Scientist: The target is integration host factor subunit alpha from Sutterella.

Target sequence: MFHYDTPETSGSSTLNKAGLAEVLMQHFDIDRPTAKGFVEGFFELISEHLVRGDTVKIPGLGNFSVRDKVARPGRNLKTGETVIITERRVVTFHPSGTLNARVTENLVPQSGPWDEKPKR

Starting minibinder sequence: SEEEYERALRKFHRAEKRLRELFMMLIQKVVEKGVPSEEEKRQGREIVSDMMNLFRATKDAKRNGEFNVKTIAKLIAMIEEILEKIKKLAQ

In silico complex, binder last:
Amino acid sequence: MFHYDTPETSGSSTLNKAGLAEVLMQHFDIDRPTAKGFVEGFFELISEHLVRGDTVKIPGLGNFSVRDKVARPGRNLKTGETVIITERRVVTFHPSGTLNARVTENLVPQSGPWDEKPKR
Amino acid sequence: SEEEYERALRKFHRAEKRLRELFMMLIQKVVEKGVPSEEEKRQGREIVSDMMNLFRATKDAKRNGEFNVKTIAKLIAMIEEILEKIKKLAQ
Repeated sequence: MFHYDTPETSGSSTLNKAGLAEVLMQHFDIDRPTAKGFVEGFFELISEHLVRGDTVKIPGLGNFSVRDKVARPGRNLKTGETVIITERRVVTFHPSGTLNARVTENLVPQSGPWDEKPKR
Repeated sequence: SEEEYERALRKFHRAEKRLRELFMMLIQKVVEKGVPSEEEKRQGREIVSDMMNLFRATKDAKRNGEFNVKTIAKLIAMIEEILEKIKKLAQ
């Protein structure tokens, strides 16, 4: 993963769909409407796969998976009353070992005033 | 028939999955190679444009109530053409 500064974003630490479109424009020399439409469509495709329960594998980044959770009885901890925890689906992201290693190799040396804050 | 529609829909979803997987592999390869050649830029522009047209056509078909067996077959054919272009560029 890498960071981009774009004129359309206020923060250098956040990559969004507009920033991805800029990368495509620069890398492939494509116009903005095409790049934007593609980014929007591609992430919608990913979303539709997850909604259907498919695993989405992205080499070098990780896997999005969908887990089904069954309905079960539970208890409201504030009131003590029995409630029903309804069935649902949850999307989870599992980073690849390759990504984690790359992130670790990019550790920022401790510097600056806040790195001395005591743990409370 | 409902059975015919369900078969078409399953085929479409398999094609979409293959497209997503192959495009992600292509992006990884292109990024790893560094600066693309002018021919690779041209091929990439064509692929991205075709995919955007596919996404638009799919969305329009669903919005207009035209997402039927006939239209799904056309969308699958579009996907298969894009897949061939991706395979060619990835080599």

Colleague: Every structure here is computed, and every verdict on binding is a prediction drawn from the modeled interface, with nothing measured.

Scientist: What does I27R, in the binder's first helix, do?

Colleague: The mutant is far less likely to bind, by the model. Binder Ile27 only grazes target Phe28, yet with arginine there is no reliable placement for the binder. A long, charged side chain may be hard to accommodate beside that aromatic ring. The starting design remains the current lead.

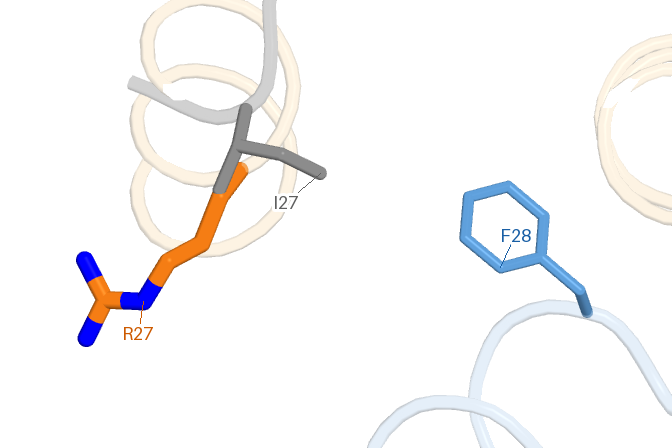
The I27R swap, with the old side chain in gray, the new one in orange and target Phe28 in blue. Dashes in these pictures mark polar contacts in a single prediction; the discussion ignores those that don't recur across predictions.

Scientist: And F23W, on the same helix?

Colleague: The model rates it more likely to bind, so it becomes the current lead. Tryptophan rests against target Phe38 and Phe42 as phenylalanine does, and binder Ile27 now settles onto target Phe28. The larger ring may fill this nonpolar patch better in this sequence.

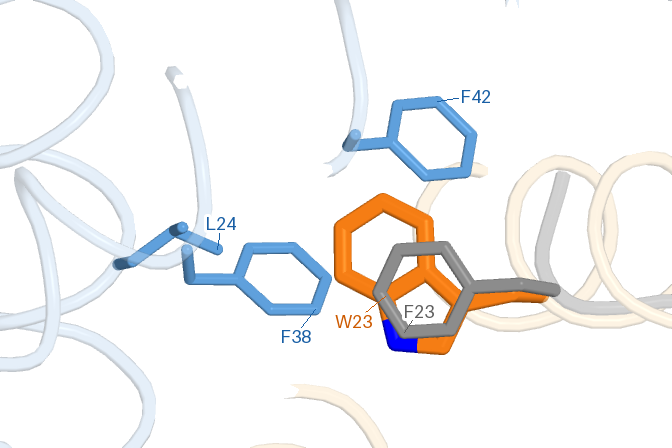
The F23W swap with target Leu24, Phe38 and Phe42.

Scientist: What about reversing a charge in the first helix with E16K?

Colleague: Predicted binding becomes far less likely, and Glu16 stays. The binder's glutamate lies against target Leu45 and forms a salt bridge with Arg52, though target Glu48 is also near. Lysine might be repelled by Arg52, but the mutant gives no trustworthy complex in which to check that.

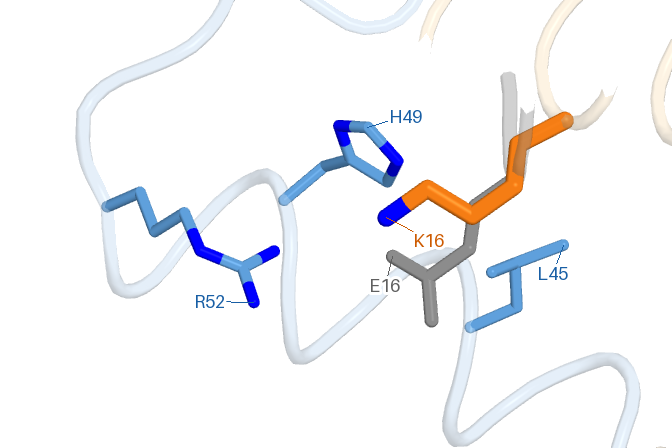
The E16K swap with target Leu45, His49 and Arg52.

Scientist: How does V30F in the first helix fare together with R45F in the second?

Colleague: That pair is far less likely to bind in the model and is dropped. Binder Val30 touches target Phe28, while binder Arg45 hydrogen-bonds to that residue's backbone and lies along target Phe28, Asp29 and Ile30. The mutant cannot be placed with confidence. Phenylalanine's side chain cannot make that hydrogen bond, and the rings may crowd the site, but neither swap can be blamed alone.

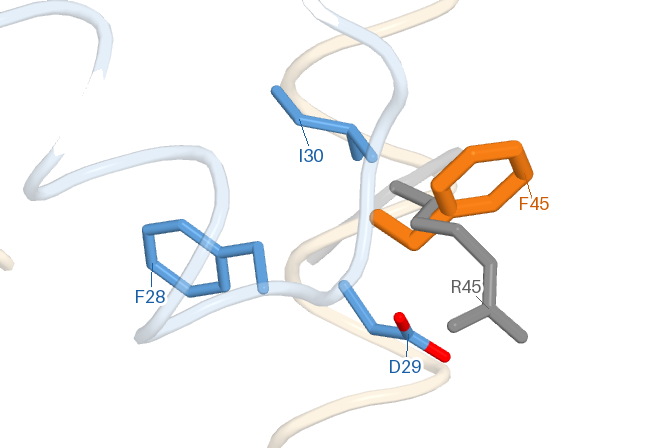
The R45F swap with target Phe28, Asp29 and Ile30.

Scientist: What happens with R20I, in the first helix?

Colleague: This one is more likely to bind, by the model, and takes over as the current lead. Binder Arg20 stretches past target Phe42, Ile46 and Val56 to hydrogen-bond with the Lys57 backbone. Isoleucine gives up that bond and nestles among target Phe42, Leu45 and Ile46, a greasy surface that plausibly prefers a compact hydrocarbon. Target His49 also gains a hydrogen bond from binder Glu16 and contact with binder Lys17.

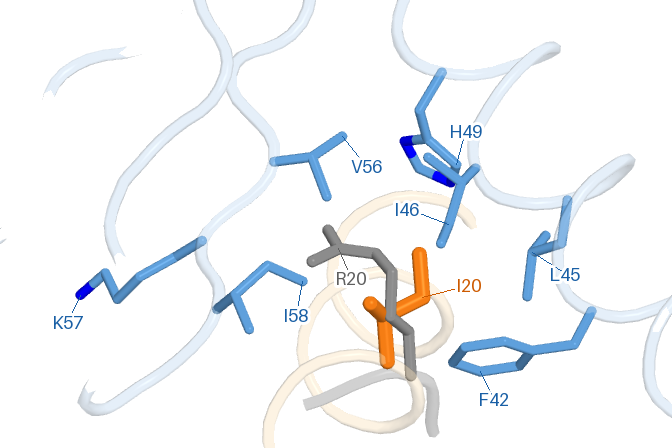
The R20I swap with target residues including Phe42, Leu45, Ile46 and Val56.

Scientist: Suppose that side chain is shortened, with I20V?

Colleague: The predicted chance of binding is about the same, so Ile20 stays. Valine still reaches target Phe42, Leu45 and Ile46, which suggests either branched side chain is enough. Elsewhere, binder Lys62 comes near the similarly charged target Arg52.

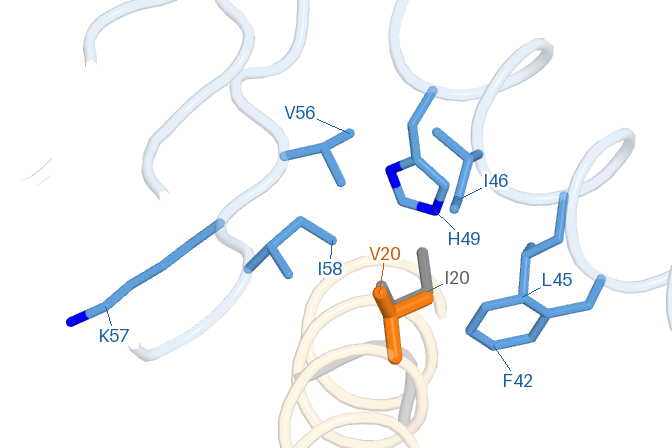
The I20V swap with target residues including Phe42, Leu45 and Ile46.

Scientist: And F55Y, in the second helix?

Colleague: It is about as likely to bind as the current lead, by the model. Either ring covers target Phe38, Gly41 and Phe42, where glycine's lack of a side chain probably leaves room for it. The hydroxyl adds no evident interaction, and the binder keeps Phe55.

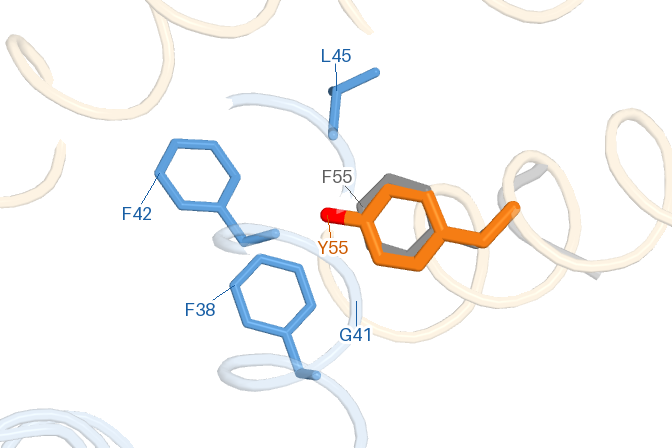
The F55Y swap with target Phe38, Gly41, Phe42 and Leu45.

Scientist: What do H13E and M25I do together in the first helix?

Colleague: The model sees little difference, and neither is kept. Binder Glu13 preserves histidine's contact with target Arg52 and adds a salt bridge, but it also approaches the negative target Asp54, so the effects may cancel. At binder position 25, methionine and isoleucine both lean on target Pro59.

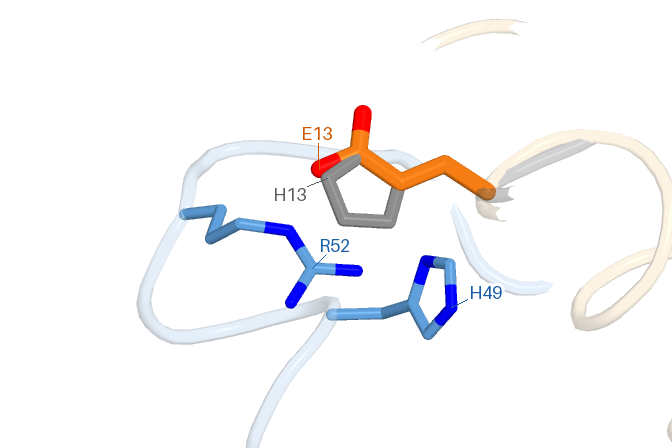
The H13E swap with target His49 and Arg52.

Scientist: How about M24L, on that helix too?

Colleague: Binding is predicted to be about equally likely. Leucine meets target Phe42 and Ile58 just as methionine does, so a nonpolar side chain of roughly this size seems sufficient. The current lead retains Met24.

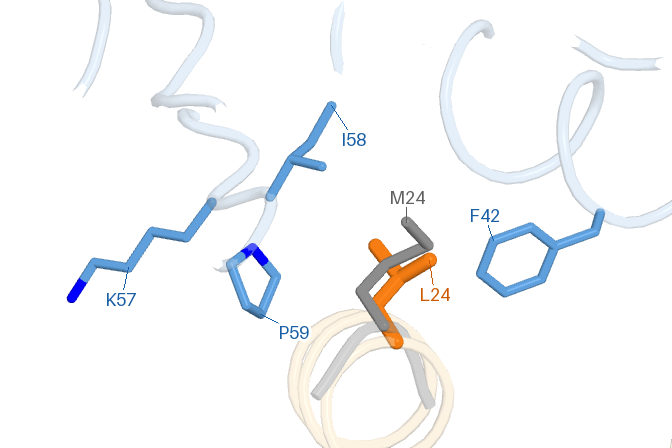
The M24L swap with target Phe42, Lys57, Ile58 and Pro59.

Scientist: What if H13D is paired with K62R in the second helix?

Colleague: That mutant comes out level in the model and is set aside. Binder His13 rests on target Arg52, whereas aspartate touches target His49 and forms a salt bridge to Arg52, with the acidic Asp54 nearby. Binder Lys62 only brushes target Glu48, and its replacement sits near the positive Arg52. Repulsion may offset the new attraction.

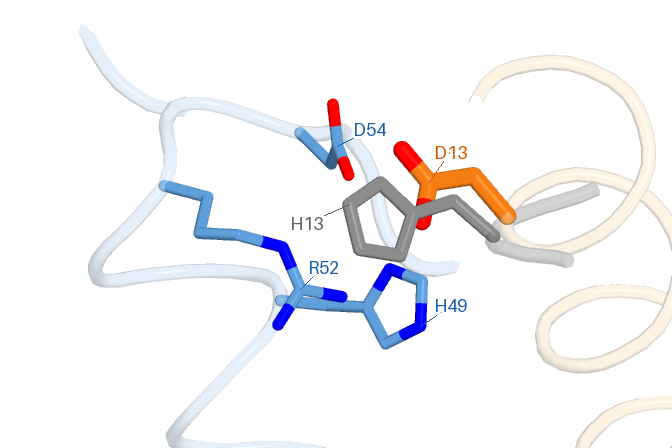
The H13D swap with target His49, Arg52 and Asp54.

Scientist: And H13K with E21V, both in the first helix?

Colleague: The modeled likelihood of binding hardly moves, so the current lead stands. Lysine shifts binder position 13 from resting on target Arg52 to touching His49, with its charge still close to the arginine. Binder Val21 keeps glutamate's contact with target Pro59. Binder Lys62 also nears target Arg52, and binder Lys41 loses its salt bridge to target Asp29. The contacts don't explain why these charge changes cost so little.

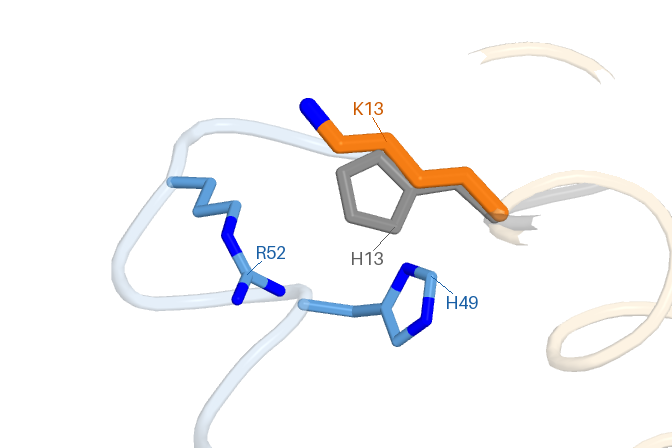
The H13K swap with target His49 and Arg52.

Scientist: What does removing a charge with E16Q do?

Colleague: By the model, it is no more or less likely to bind, and Glu16 stays. In the current lead, that glutamate touches target Leu45 and His49 and hydrogen-bonds to the histidine. Glutamine keeps the bond and the Leu45 contact, so a negative charge appears dispensable here.

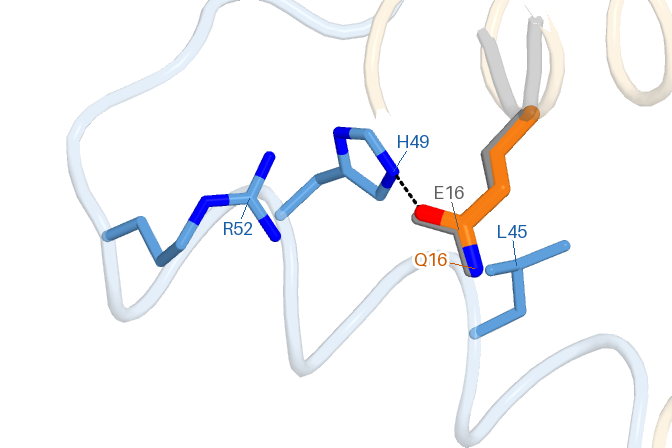
The E16Q swap with target Leu45, His49 and Arg52.

Scientist: Farther along the first helix, what about Q28R?

Colleague: The prediction is essentially unchanged, and the swap is not carried forward. Binder Gln28 hydrogen-bonds to the backbone of target Pro59, while arginine merely skims Pro59 and Gly60 in that loop. Binder Ile27 also slips off target Phe28. Neither lost contact seems decisive.

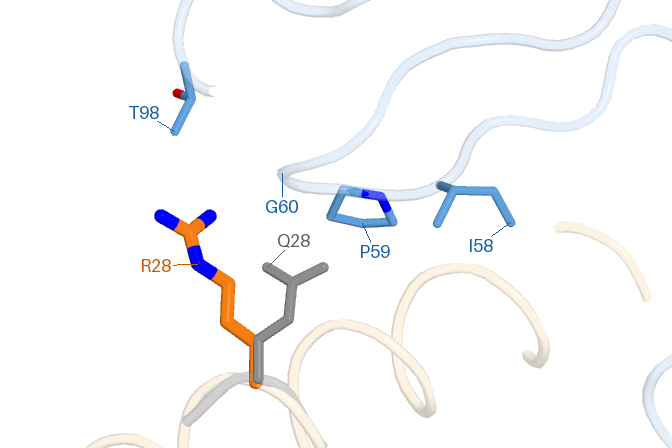
The Q28R swap with target Ile58, Pro59, Gly60 and Thr98.

Scientist: How does E16L combined with I20M turn out?

Colleague: It is less likely to bind, by the model, so both are dropped. Binder Leu16 still touches target Leu45 and His49 but cannot make glutamate's hydrogen bond. Binder Met20 keeps target Phe42 and Ile46, leaves Leu45 and extends to Leu50, Val56 and Phe64. Target His49 loses binder Lys17 while gaining binder Phe12 and a hydrogen bond from Lys62, and binder Glu21 meets target Val56. The missing bond at position 16 or the longer, floppier chain at 20 could outweigh those additions, but this mutant cannot separate them.

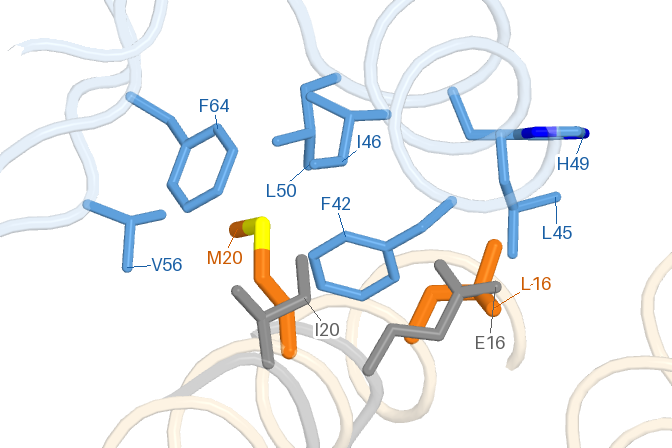
The I20M and E16L swaps with target Phe42, Leu45, Ile46, His49, Leu50, Val56 and Phe64.

Scientist: What about an aromatic swap, Q28Y?

Colleague: The model finds it about as likely to bind, and Gln28 remains. Tyrosine trades the hydrogen bond to the target's Pro59 backbone for contact with Leu61, while binder Ile27 loses touch with target Phe28. This position seems to accept quite different side chains.

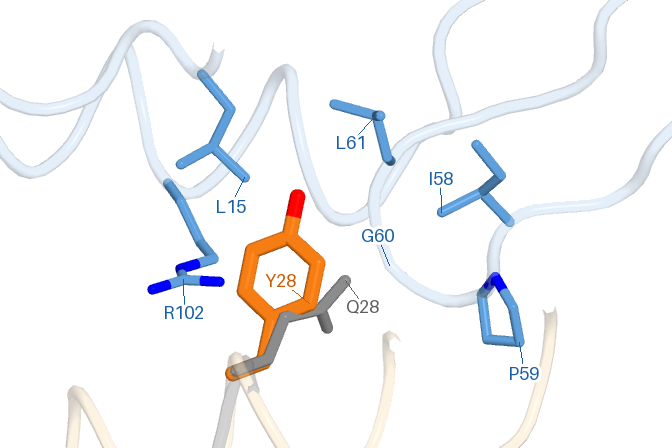
The Q28Y swap with target residues including Pro59, Gly60 and Leu61.

Scientist: And H13D by itself?

Colleague: There is no appreciable shift in predicted binding, so His13 stays. Aspartate again exchanges histidine's packing against target Arg52 for a salt bridge and contact with target His49. It also sits near target Asp54, and binder Lys62 nears target Arg52. A salt bridge amid mixed charges may bring little net benefit.

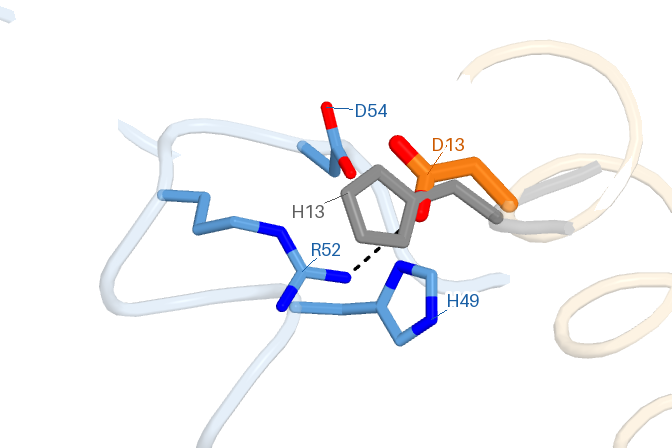
The H13D swap with target His49, Arg52 and Asp54.

Scientist: What does R56N do in the second helix?

Colleague: It leaves the binder about equally likely to bind in the model and is not adopted. Neither side chain makes a lasting contact with the target, which fits that outcome. Binder Ile27 loses its contact with target Phe28, apparently at little cost.

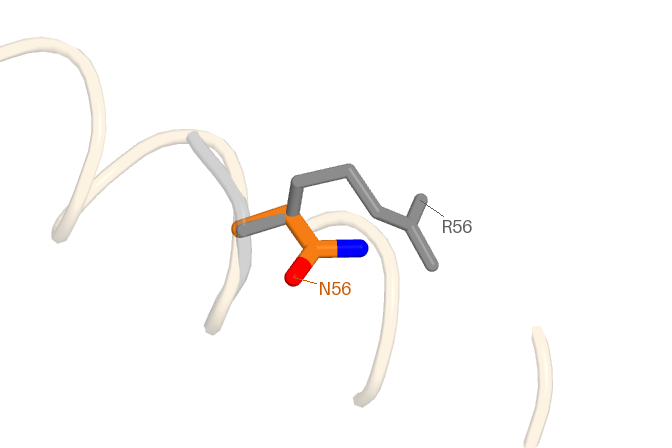
The R56N swap, with no target residue close enough to draw.

Scientist: How about K17L together with W23F, in the first helix?

Colleague: This mutant is more likely to bind, by the model, and becomes the current lead. Binder Lys17 touches target His49 and hydrogen-bonds to the Thr55 backbone, whereas leucine loses that bond and lies against His49 and Asp54. Binder Phe23 holds on to target Phe38 and Phe42 but lacks tryptophan's contact with Leu24. The salt bridge from binder Lys41 to target Asp29 also goes. Leucine may suit the face of the histidine ring, and the earlier preference for tryptophan makes that reading tempting, but K17L never appears alone, so the credit belongs to the pair.

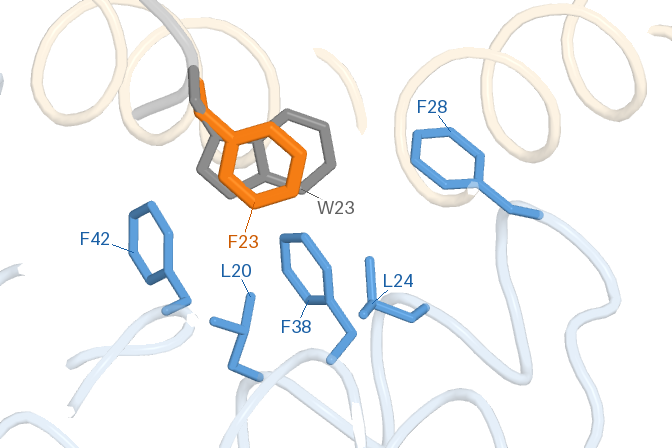
The W23F swap with target Leu20, Leu24, Phe28, Phe38 and Phe42.

Scientist: Which design ranks highest overall?

Colleague: That one, which differs from the start by K17L and R20I. The model rates it far more likely to bind than the starting design and is confident in its interface.

Its sequence is: SEEEYERALRKFHRAELRLIELFMMLIQKVVEKGVPSEEEKRQGREIVSDMMNLFRATKDAKRNGEFNVKTIAKLIAMIEEILEKIKKLAQ

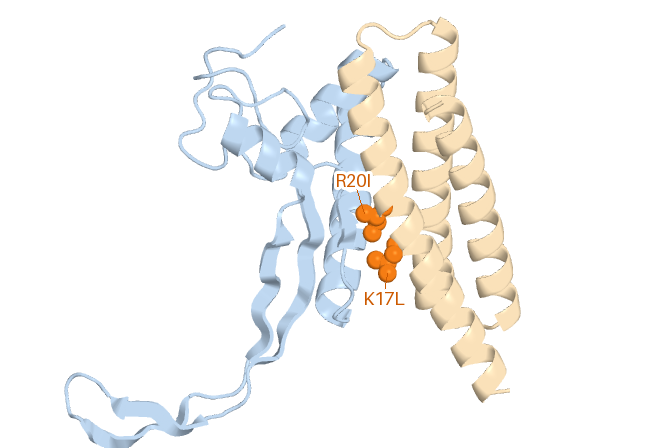
The whole final complex, with the target in pale blue, the binder in pale orange and the side chains that differ from the start as orange spheres.

Scientist: So what does this target want from a binder?

Colleague: The predictions favor a nonpolar face over target Phe38, Phe42, Leu45 and Ile46. Binder position 20 does best with a compact branched residue, isoleucine or valine. Around it sit aromatic rings at 23 and 55, methionine or leucine at 24, and the unvaried Val48, Met51 and Met52. Binder Ile27 and Val30 extend the cover to target Phe28, whose backbone takes a hydrogen bond from binder Arg45.

Near target His49, they favor a hydrogen-bonding glutamate or glutamine at binder position 16, and Leu17 when paired with Phe23. Binder positions 13 and 28 tolerate variety, and a salt bridge from 13 to target Arg52 brings no predicted gain. The swaps the predictions advise against are arginine at 27, lysine at 16, phenylalanines at 30 and 45 together, and leucine at 16 combined with methionine at 20.